# Edits to a minibinder against a Verrucomicrobiae sulfurtransferase

The target is a sulfurtransferase from Verrucomicrobiae, and the sequence used may cover only one domain of the protein. The site is a mostly helical surface where leucines and alanines lie beside charged residues. All structures and binding outcomes described here come from computation, and none has been measured.

Target sequence: MKKIIALIAVIFAVNVQAGEYPDISIADLEKAIKSGKVAIIDVNGKNSYTKRGHIPGAVSFSNKDALAKQLSKVGKDTLVVAYCGSSRCSAYKRGASAAEALGYKNVKHLSAGIAGWIKAGKKVAKK

Starting binder, 82 residues: SIEEEMRYIRRSLKRIVKEAMRKKKKGYSDEELDRELRRMLKKNGIELTDEEIQILVKAMNLGIAELAEALILVAIEQKLKQ

Computed backbone of the complex, before any changes:
């Protein structure tokens, strides 16, 4: 009994692994956007968000009030996607870990980032 | 009015969170921060759930206290308007 309890505790700790988030493809993210059941966090800073652009419906991690409003509109099991510049960027982890800490259970990373999104010919928003 | 109550709660919670962050910077443990948050919330007549307080402590450790504060304020306002 003691070993089983200790093993369960270790398994739960490992399963939560901070800073590790499943990837989502551009195609699957587009499907989620179309369904309207996703929150999207842009972790590229305010200048990139407005000038380079962001994925339609994304809210900047720098705008805490807008992000709180977006997150409050979705349930804790709803998909939350964090992204930054490209597959070499790890800044998305700040947005992903924030969503996880706030109790959101289905958090993923778009590894393509805003650069991959644009390279794939997808529309961006700038407002 | 609800608007007056929300202004009070928003101002007070911002001040409480800022004070808790100063104590965190001085080396307060998570348990001490939880206790201080509860004390300051009670003093100001603000009720948060245990989960909301735990989220605030975790958010302070992650540098996202302002985001957690904003999310909690939205939840409070929604409840007041029901």
């Amino acid at each position: 009994m003691k070993k089983i309890i200790a093993l369960i505790a270790v398994i739960f700790a490992v399963n939560v692994q901070a800073g590790e988030y499943p990837d989502i493809s551009i195609a699957d993210l587009e499907k989620a956007i179309k369904s309207g059941k996703v929150a999207i966090i842009d972790v590229n800073g305010k200048n990139s968000y407005t000038k380079r652009g962001h994925i339609p419906g994304a809210v900047s991690f720098s705008n805490k009030d807008a992000l709180a409003k977006q997150l409050s509109k979705v349930g804790k099991d709803t998909l939350v996607v964090a992204y930054c510049g490209s597959s070499r960027c790890s800044a998305y982890k700040r947005g992903a870990s924030a969503a996880e800490a706030l109790g959101y259970k289905n958090v993923k990373h778009l590894s393509a980032g805003i650069a991959g999104w644009i390279k794939a010919g997808k529309k961006v928003a700038k407002k | 009015s609800i608007e007056e109550e929300m202004r009070y709660i928003r101002r007070s919670l911002k001040r409480i969170v800022k004070e808790a962050m100063r104590k965190k910077k001085k080396g307060y443990s998570d348990e001490e921060l939880d206790r201080e948050l509860r004390r300051m919330l009670k003093k100001n007549g603000i009720e948060l759930t245990d989960e909301e307080i735990q989220i605030l402590v975790k958010a302070m450790n992650l540098g996202i206290a302002e985001l957690a504060e904003a999310l909690i304020l939205v939840a409070i306002e929604q409840k007041l308007k029901q």

The starting binder engages mainly through helix 4. Its Leu67 rests against target Lys64, Leu67, Ala68 and Leu102, with binder Ile64, Glu66, Leu71 and Val74 making further contacts. From helix 3, binder Ile55 and Lys58 reach target Leu102 and Ala101, respectively. Each trial edits the binder and is compared with the reference, the best design up to that point.

## Leucine 62 to valine

Provided valine replaces leucine 62, the binder's hold on the target is predicted to tighten. The leucine, in helix 4, only grazes target Ser97 and Ala101, and the valine grazes Ala101 alone. Binder Ile64 gains contact with target Leu102, so the shorter side chain may let the helix settle closer. The edit enters the reference.

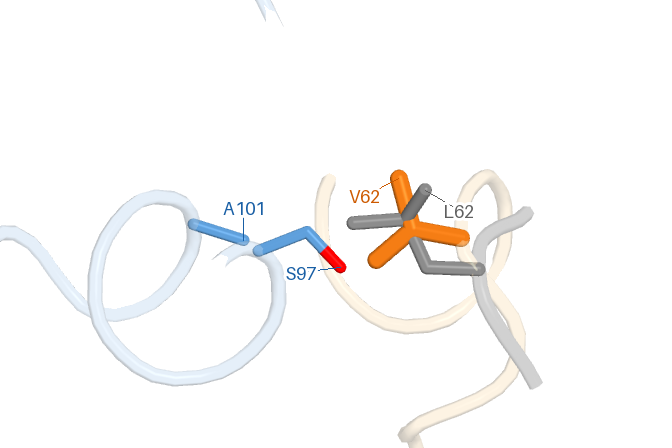
Leucine 62 to valine near target Ser97 and Ala101, with the old side chain gray, the new one orange and target residues blue. These views use one predicted model apiece and draw its polar contacts as dashes; the text counts only contacts that most of the models share.

## Methionine 60 to lysine

Changing methionine 60 to lysine strengthens predicted binding. Neither residue at this loop position contacts the target consistently, so the effect appears indirect. Salt bridges form from binder Arg10 to target Asp65 and from binder Glu66 to target Lys64, while binder Ile64 trades target Leu102 for Ala101. Binder Leu71 loses target Leu71, and binder Val74 loses target Ser72. The lysine is carried forward.

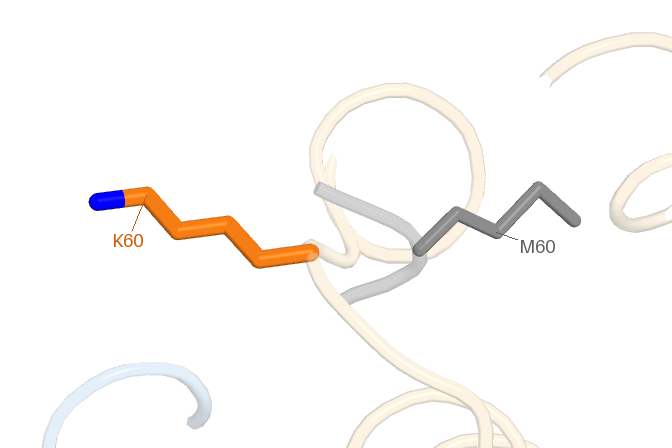
Methionine 60 to lysine, with the old binder overlaid on the new pose and no target residue near enough to draw.

## Leucine 67 to isoleucine

The leucine 67 to isoleucine variant behaves in the model as a severely compromised binder. The leucine lies against target Lys64, Leu67, Ala68, Leu71 and Leu102. Isoleucine gives up Ala68 and Leu71 and picks up Phe61, and the salt bridges of binder Arg10 and Glu66 disappear. The two side chains are equal in size, which suggests that branching next to the backbone fits this hydrophobic patch poorly. Leucine stays.

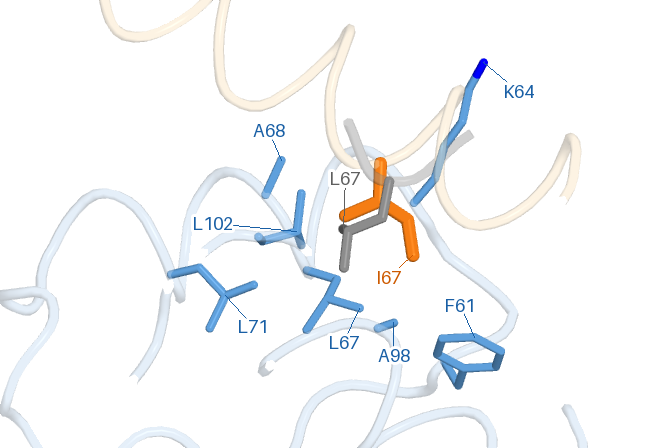
Leucine 67 to isoleucine among target Phe61, Lys64, Leu67, Ala68, Leu71, Ala98 and Leu102.

## Alanine 70 to glutamate

Changing alanine 70 to glutamate makes predicted binding much weaker. The alanine, in helix 4, touches target Lys64. Glutamate keeps that contact but brings its negative charge close to target Asp65, which loses its salt bridge with binder Arg10. Binder Val74 also leaves target Ala68. Repulsion between the acids is the likely cause, and the edit is dropped.

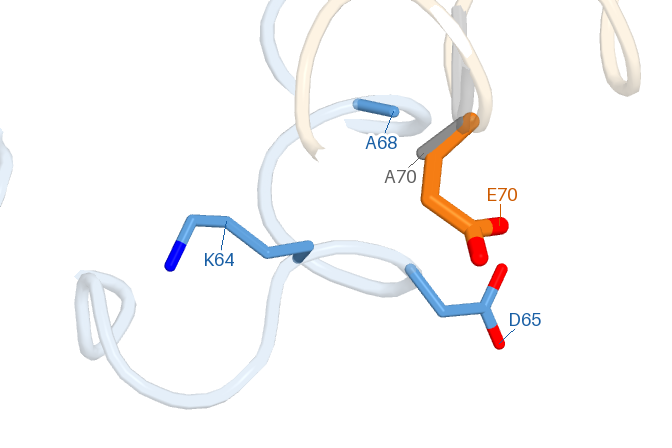
Alanine 70 to glutamate beside target Lys64, Asp65 and Ala68.

## Glycine 63 to glutamate

For the glycine 63 to glutamate variant, predicted binding improves. Glycine, in helix 4, scarcely reaches target Phe61 and Lys64, whereas glutamate lies against Phe61 and forms a salt bridge with target Arg94. Binder Val74 gains target Lys69. These additions apparently outweigh the loss of the salt bridges from binder Arg10 and Glu66. The reference now carries Val62, Lys60 and Glu63.

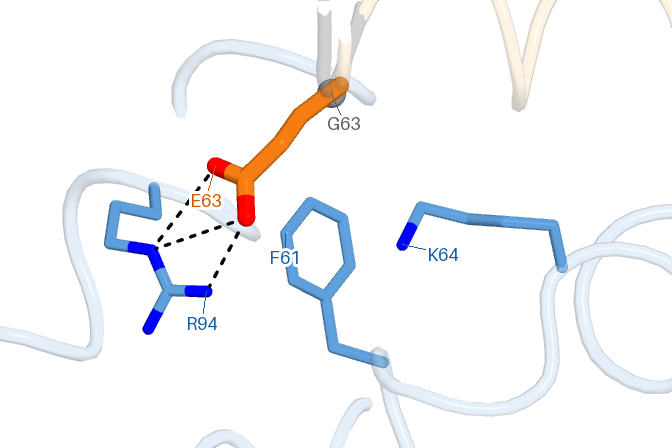
Glycine 63 to glutamate with target Phe61, Lys64 and Arg94.

## Alanine 70 to glutamine

With glutamine in place of alanine 70, the binder's grip is expected to stay about the same. Glutamine keeps the contact with target Lys64 and also reaches Asp65, as glutamate did, but it is uncharged. This points to charge, more than size, as the difficulty with glutamate. Alanine is retained.

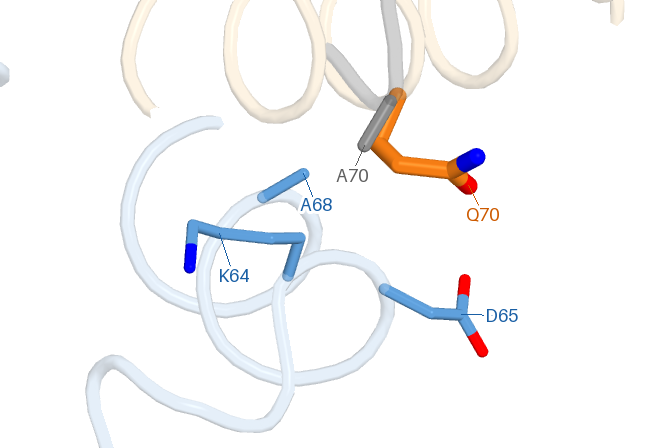
Alanine 70 to glutamine beside target Lys64, Asp65 and Ala68.

## Glutamate 63 to aspartate

Changing glutamate 63 to aspartate leaves predicted binding essentially unchanged. The shorter acid preserves the contacts with target Phe61 and Arg94 and adds a salt bridge to target Lys64. Binder Arg10 pairs again with target Asp65, and binder Leu67 reaches target Ala98, yet these extra contacts bring no clear gain. Either acid seems to suit the position, and the reference keeps glutamate.

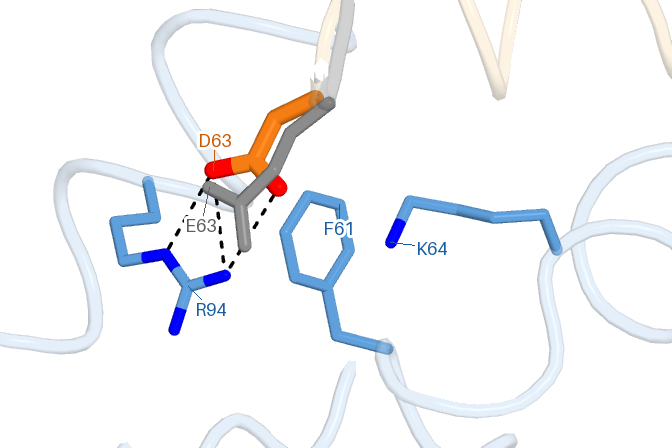
Glutamate 63 to aspartate with target Phe61, Lys64 and Arg94.

## Leucine 67 to aspartate

The leucine 67 to aspartate variant is modelled as a far poorer binder. Leucine contacts target Lys64, Leu67, Ala68 and Leu102, but with aspartate the binder cannot be placed reliably on the target. Burying a carboxylate among leucines would strip it of water with little compensation, which plausibly explains the result. The reference stands.

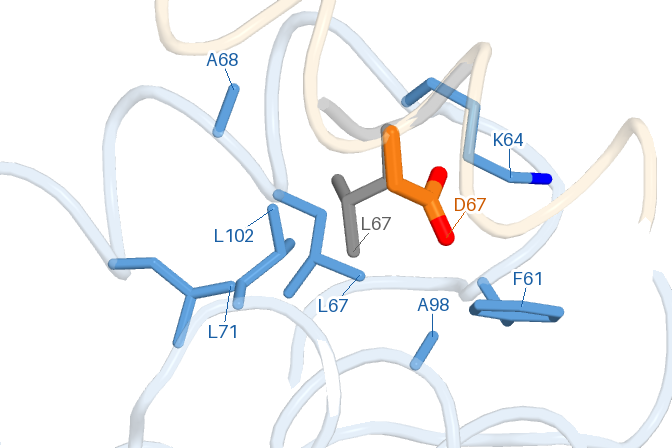
Leucine 67 to aspartate, overlaid on the earlier design's pose, with surrounding target residues including Leu67, Ala68 and Leu102.

## Leucine 67 to glutamine

Changing leucine 67 to glutamine makes computed binding weaker. Glutamine still meets target Lys64, Leu67 and Leu102 and hydrogen-bonds to the Lys64 backbone, but it loses Ala68. Binder Glu66 regains its salt bridge with target Lys64, while binder Val74 loses target Lys69. The neutral amide is tolerated better than aspartate, but its polar contact does not seem to replace leucine's hydrophobic fit. The edit is not kept.

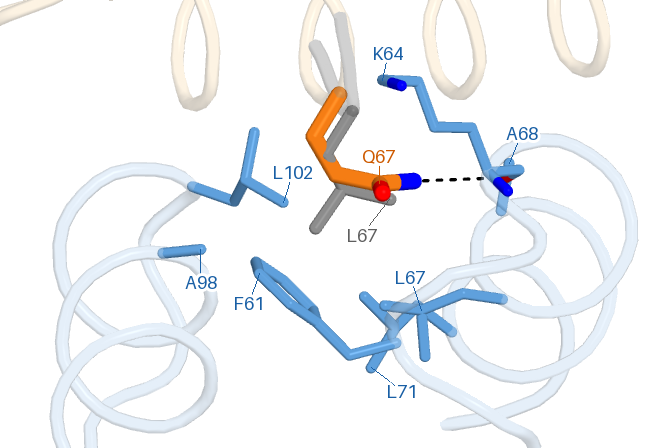
Leucine 67 to glutamine, with nearby target residues including Lys64, Leu67, Ala68 and Leu102.

## Valine 74 to leucine

For the valine 74 to leucine variant, binding probably deteriorates in the model. Both side chains contact target Ala68 and Lys69 from helix 4, so the added bulk finds no new partner, and binder Ala70 loses target Lys64. The larger residue may prop the helix away from the surface. Valine remains.

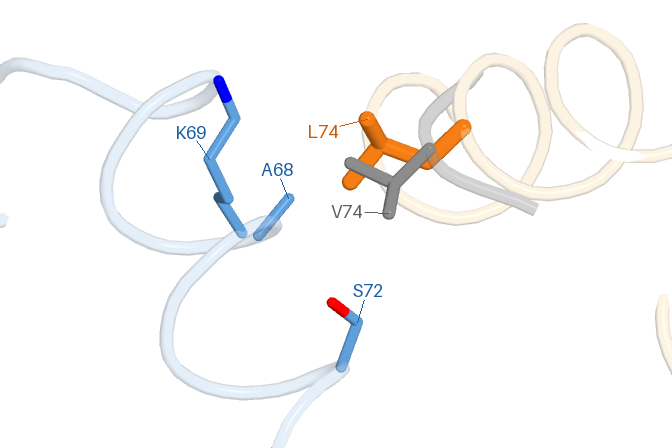
Valine 74 to leucine near target Ala68, Lys69 and Ser72.

## Leucine 67 to glutamate

When glutamate replaces leucine 67, the binder's hold is predicted to loosen sharply. As with aspartate, no trustworthy bound arrangement emerges to take the place of leucine's contacts with target Lys64, Leu67, Ala68 and Leu102. The similarly sized glutamine does less harm, which implicates the negative charge. The reference is unchanged.

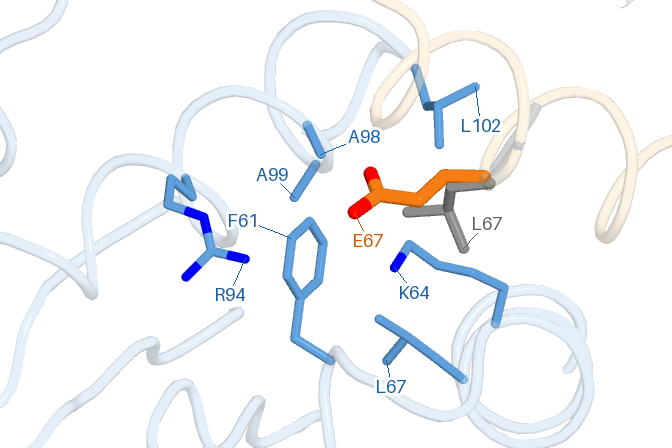
Leucine 67 to glutamate, overlaid on the earlier design's pose, with target residues including Phe61, Lys64, Leu67, Arg94 and Leu102.

## Isoleucine 64 to alanine

Changing isoleucine 64 to alanine weakens modelled binding. Isoleucine extends from helix 4 to target Ala98 and Ala101, whereas alanine makes no lasting contact. Because those target side chains are so short, the binder probably has to supply the bulk that closes the gap. Isoleucine stays.

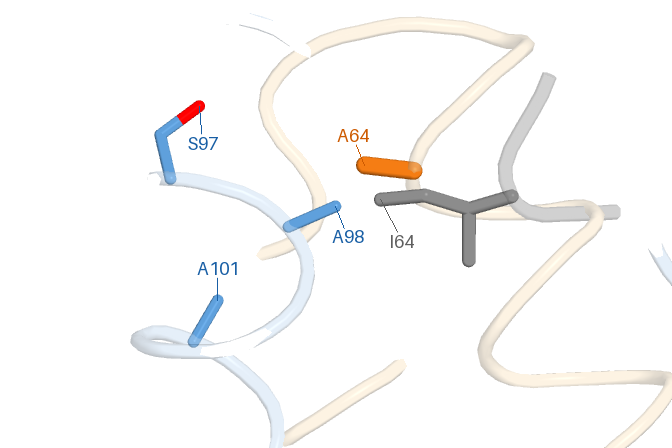
Isoleucine 64 to alanine opposite target Ser97, Ala98 and Ala101.

## Threonine 49 to serine

The threonine 49 to serine variant is predicted to be roughly equivalent to the reference. Neither residue at this loop position engages the target, so removing a methyl group has little to disturb. The edit is not adopted.

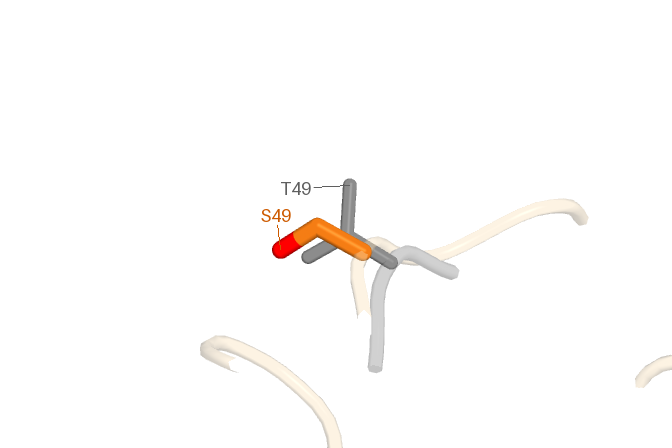
Threonine 49 to serine, with no target residue within drawing range.

## Arginine 11 to proline

Changing arginine 11 to proline makes little difference to predicted binding. This helix 1 position has no stable target contact before or after the edit. Proline tends to disrupt helices, so the result should not be read as evidence that the fold is unharmed. Arginine is kept.

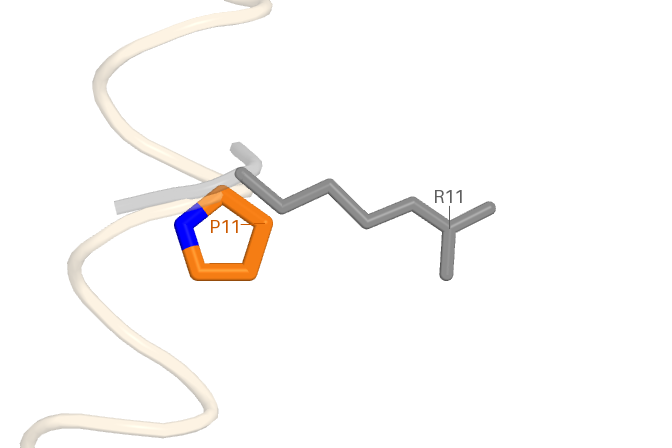
Arginine 11 to proline, with no target residue close enough to show.

## Glutamate 66 to serine

For the glutamate 66 to serine variant, predicted binding persists at about the same level. In the current reference this helix 4 glutamate only brushes target Lys64, and serine does likewise. With the earlier salt bridge already gone, the charge apparently contributes little. Glutamate remains.

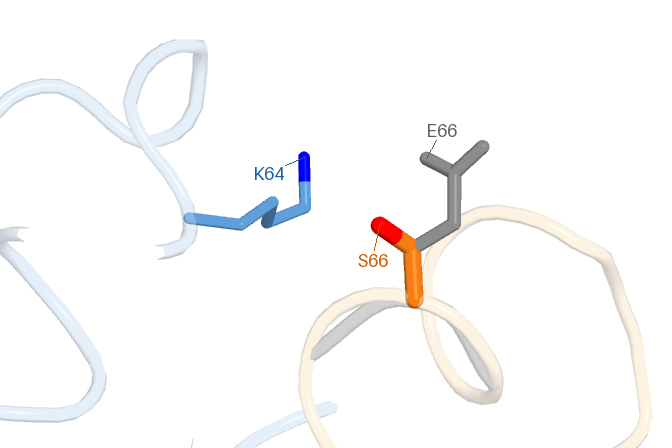
Glutamate 66 to serine next to target Lys64.

## Leucine 67 to tryptophan

With tryptophan substituted for leucine 67, the binder's hold is expected to slacken greatly. The indole keeps target Lys64 and Leu67 but exchanges Ala68 and Leu102 for Phe61 and Ala98, and binder Ile64 loses target Ala98. The ring seems too large for the space that leucine fills. As with isoleucine, hydrophobicity alone appears insufficient, and the edit is discarded.

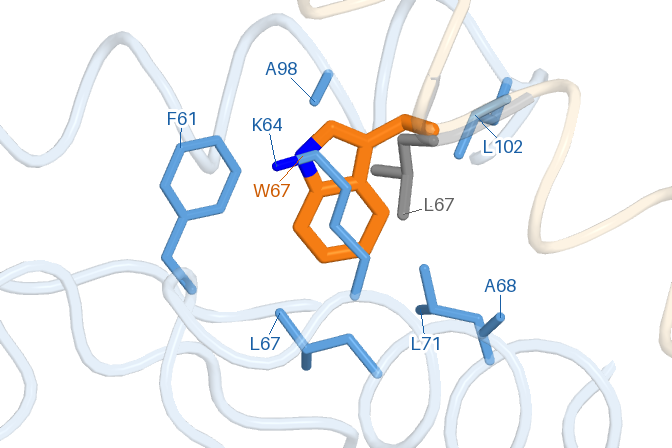
Leucine 67 to tryptophan, with the old binder overlaid on the new pose and target residues including Phe61, Ala68, Ala98 and Leu102.

## Glutamate 63 to tyrosine

Changing glutamate 63 to tyrosine weakens predicted binding. Tyrosine lies against target Phe61 and Arg94 but cannot form the salt bridge that both acids make with Arg94. Charge pairing therefore seems more valuable here than aromatic contact. Glutamate is retained.

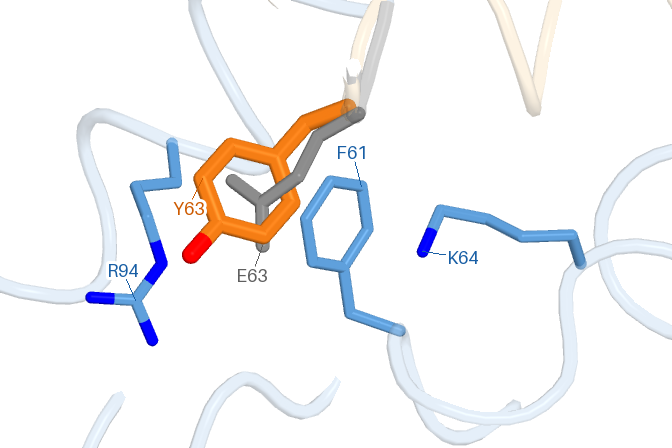
Glutamate 63 to tyrosine with target Phe61, Lys64 and Arg94.

## The final design and what the target favors

The best design combines leucine 62 to valine, methionine 60 to lysine and glycine 63 to glutamate. It is predicted to bind far better than the starting design, and its interface is modelled with confidence.

Final binder: SIEEEMRYIRRSLKRIVKEAMRKKKKGYSDEELDRELRRMLKKNGIELTDEEIQILVKAKNVEIAELAEALILVAIEQKLKQ

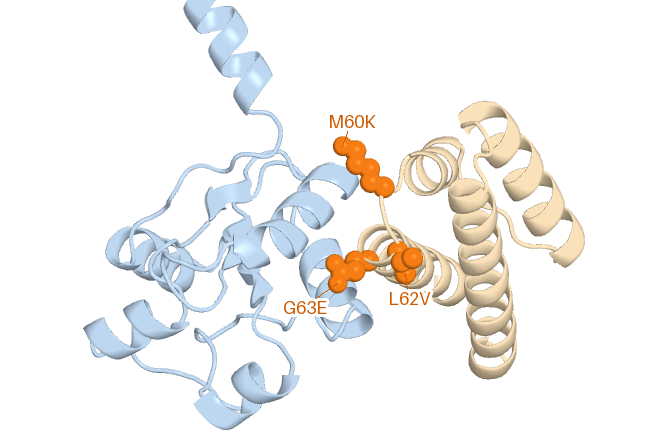
The final complex, with the target pale blue, the binder pale orange and side chains that differ from the start as orange spheres.

The predictions favor an interface carried by binder helix 4, with leucine at position 67 set against target Lys64, Leu67, Ala68 and Leu102. Around it they favor a hydrophobic side chain with isoleucine's reach at 64, facing target Ala98 and Ala101, and a compact valine at 74, against target Ala68 and Lys69. They also favor an acid at 63 to pair with target Arg94, and a neutral residue at 70. Val62 and Lys60 appear to help indirectly. Binder Ile55 and Leu71 both contact target Leu102, although no trial tests their contribution.

The predictions most strongly disfavor an acid, isoleucine or tryptophan at binder position 67, and a negative charge at 70 beside target Asp65. Smaller predicted losses follow from glutamine at 67, trimming 64 to alanine, enlarging 74 to leucine, or replacing the acid at 63 with tyrosine.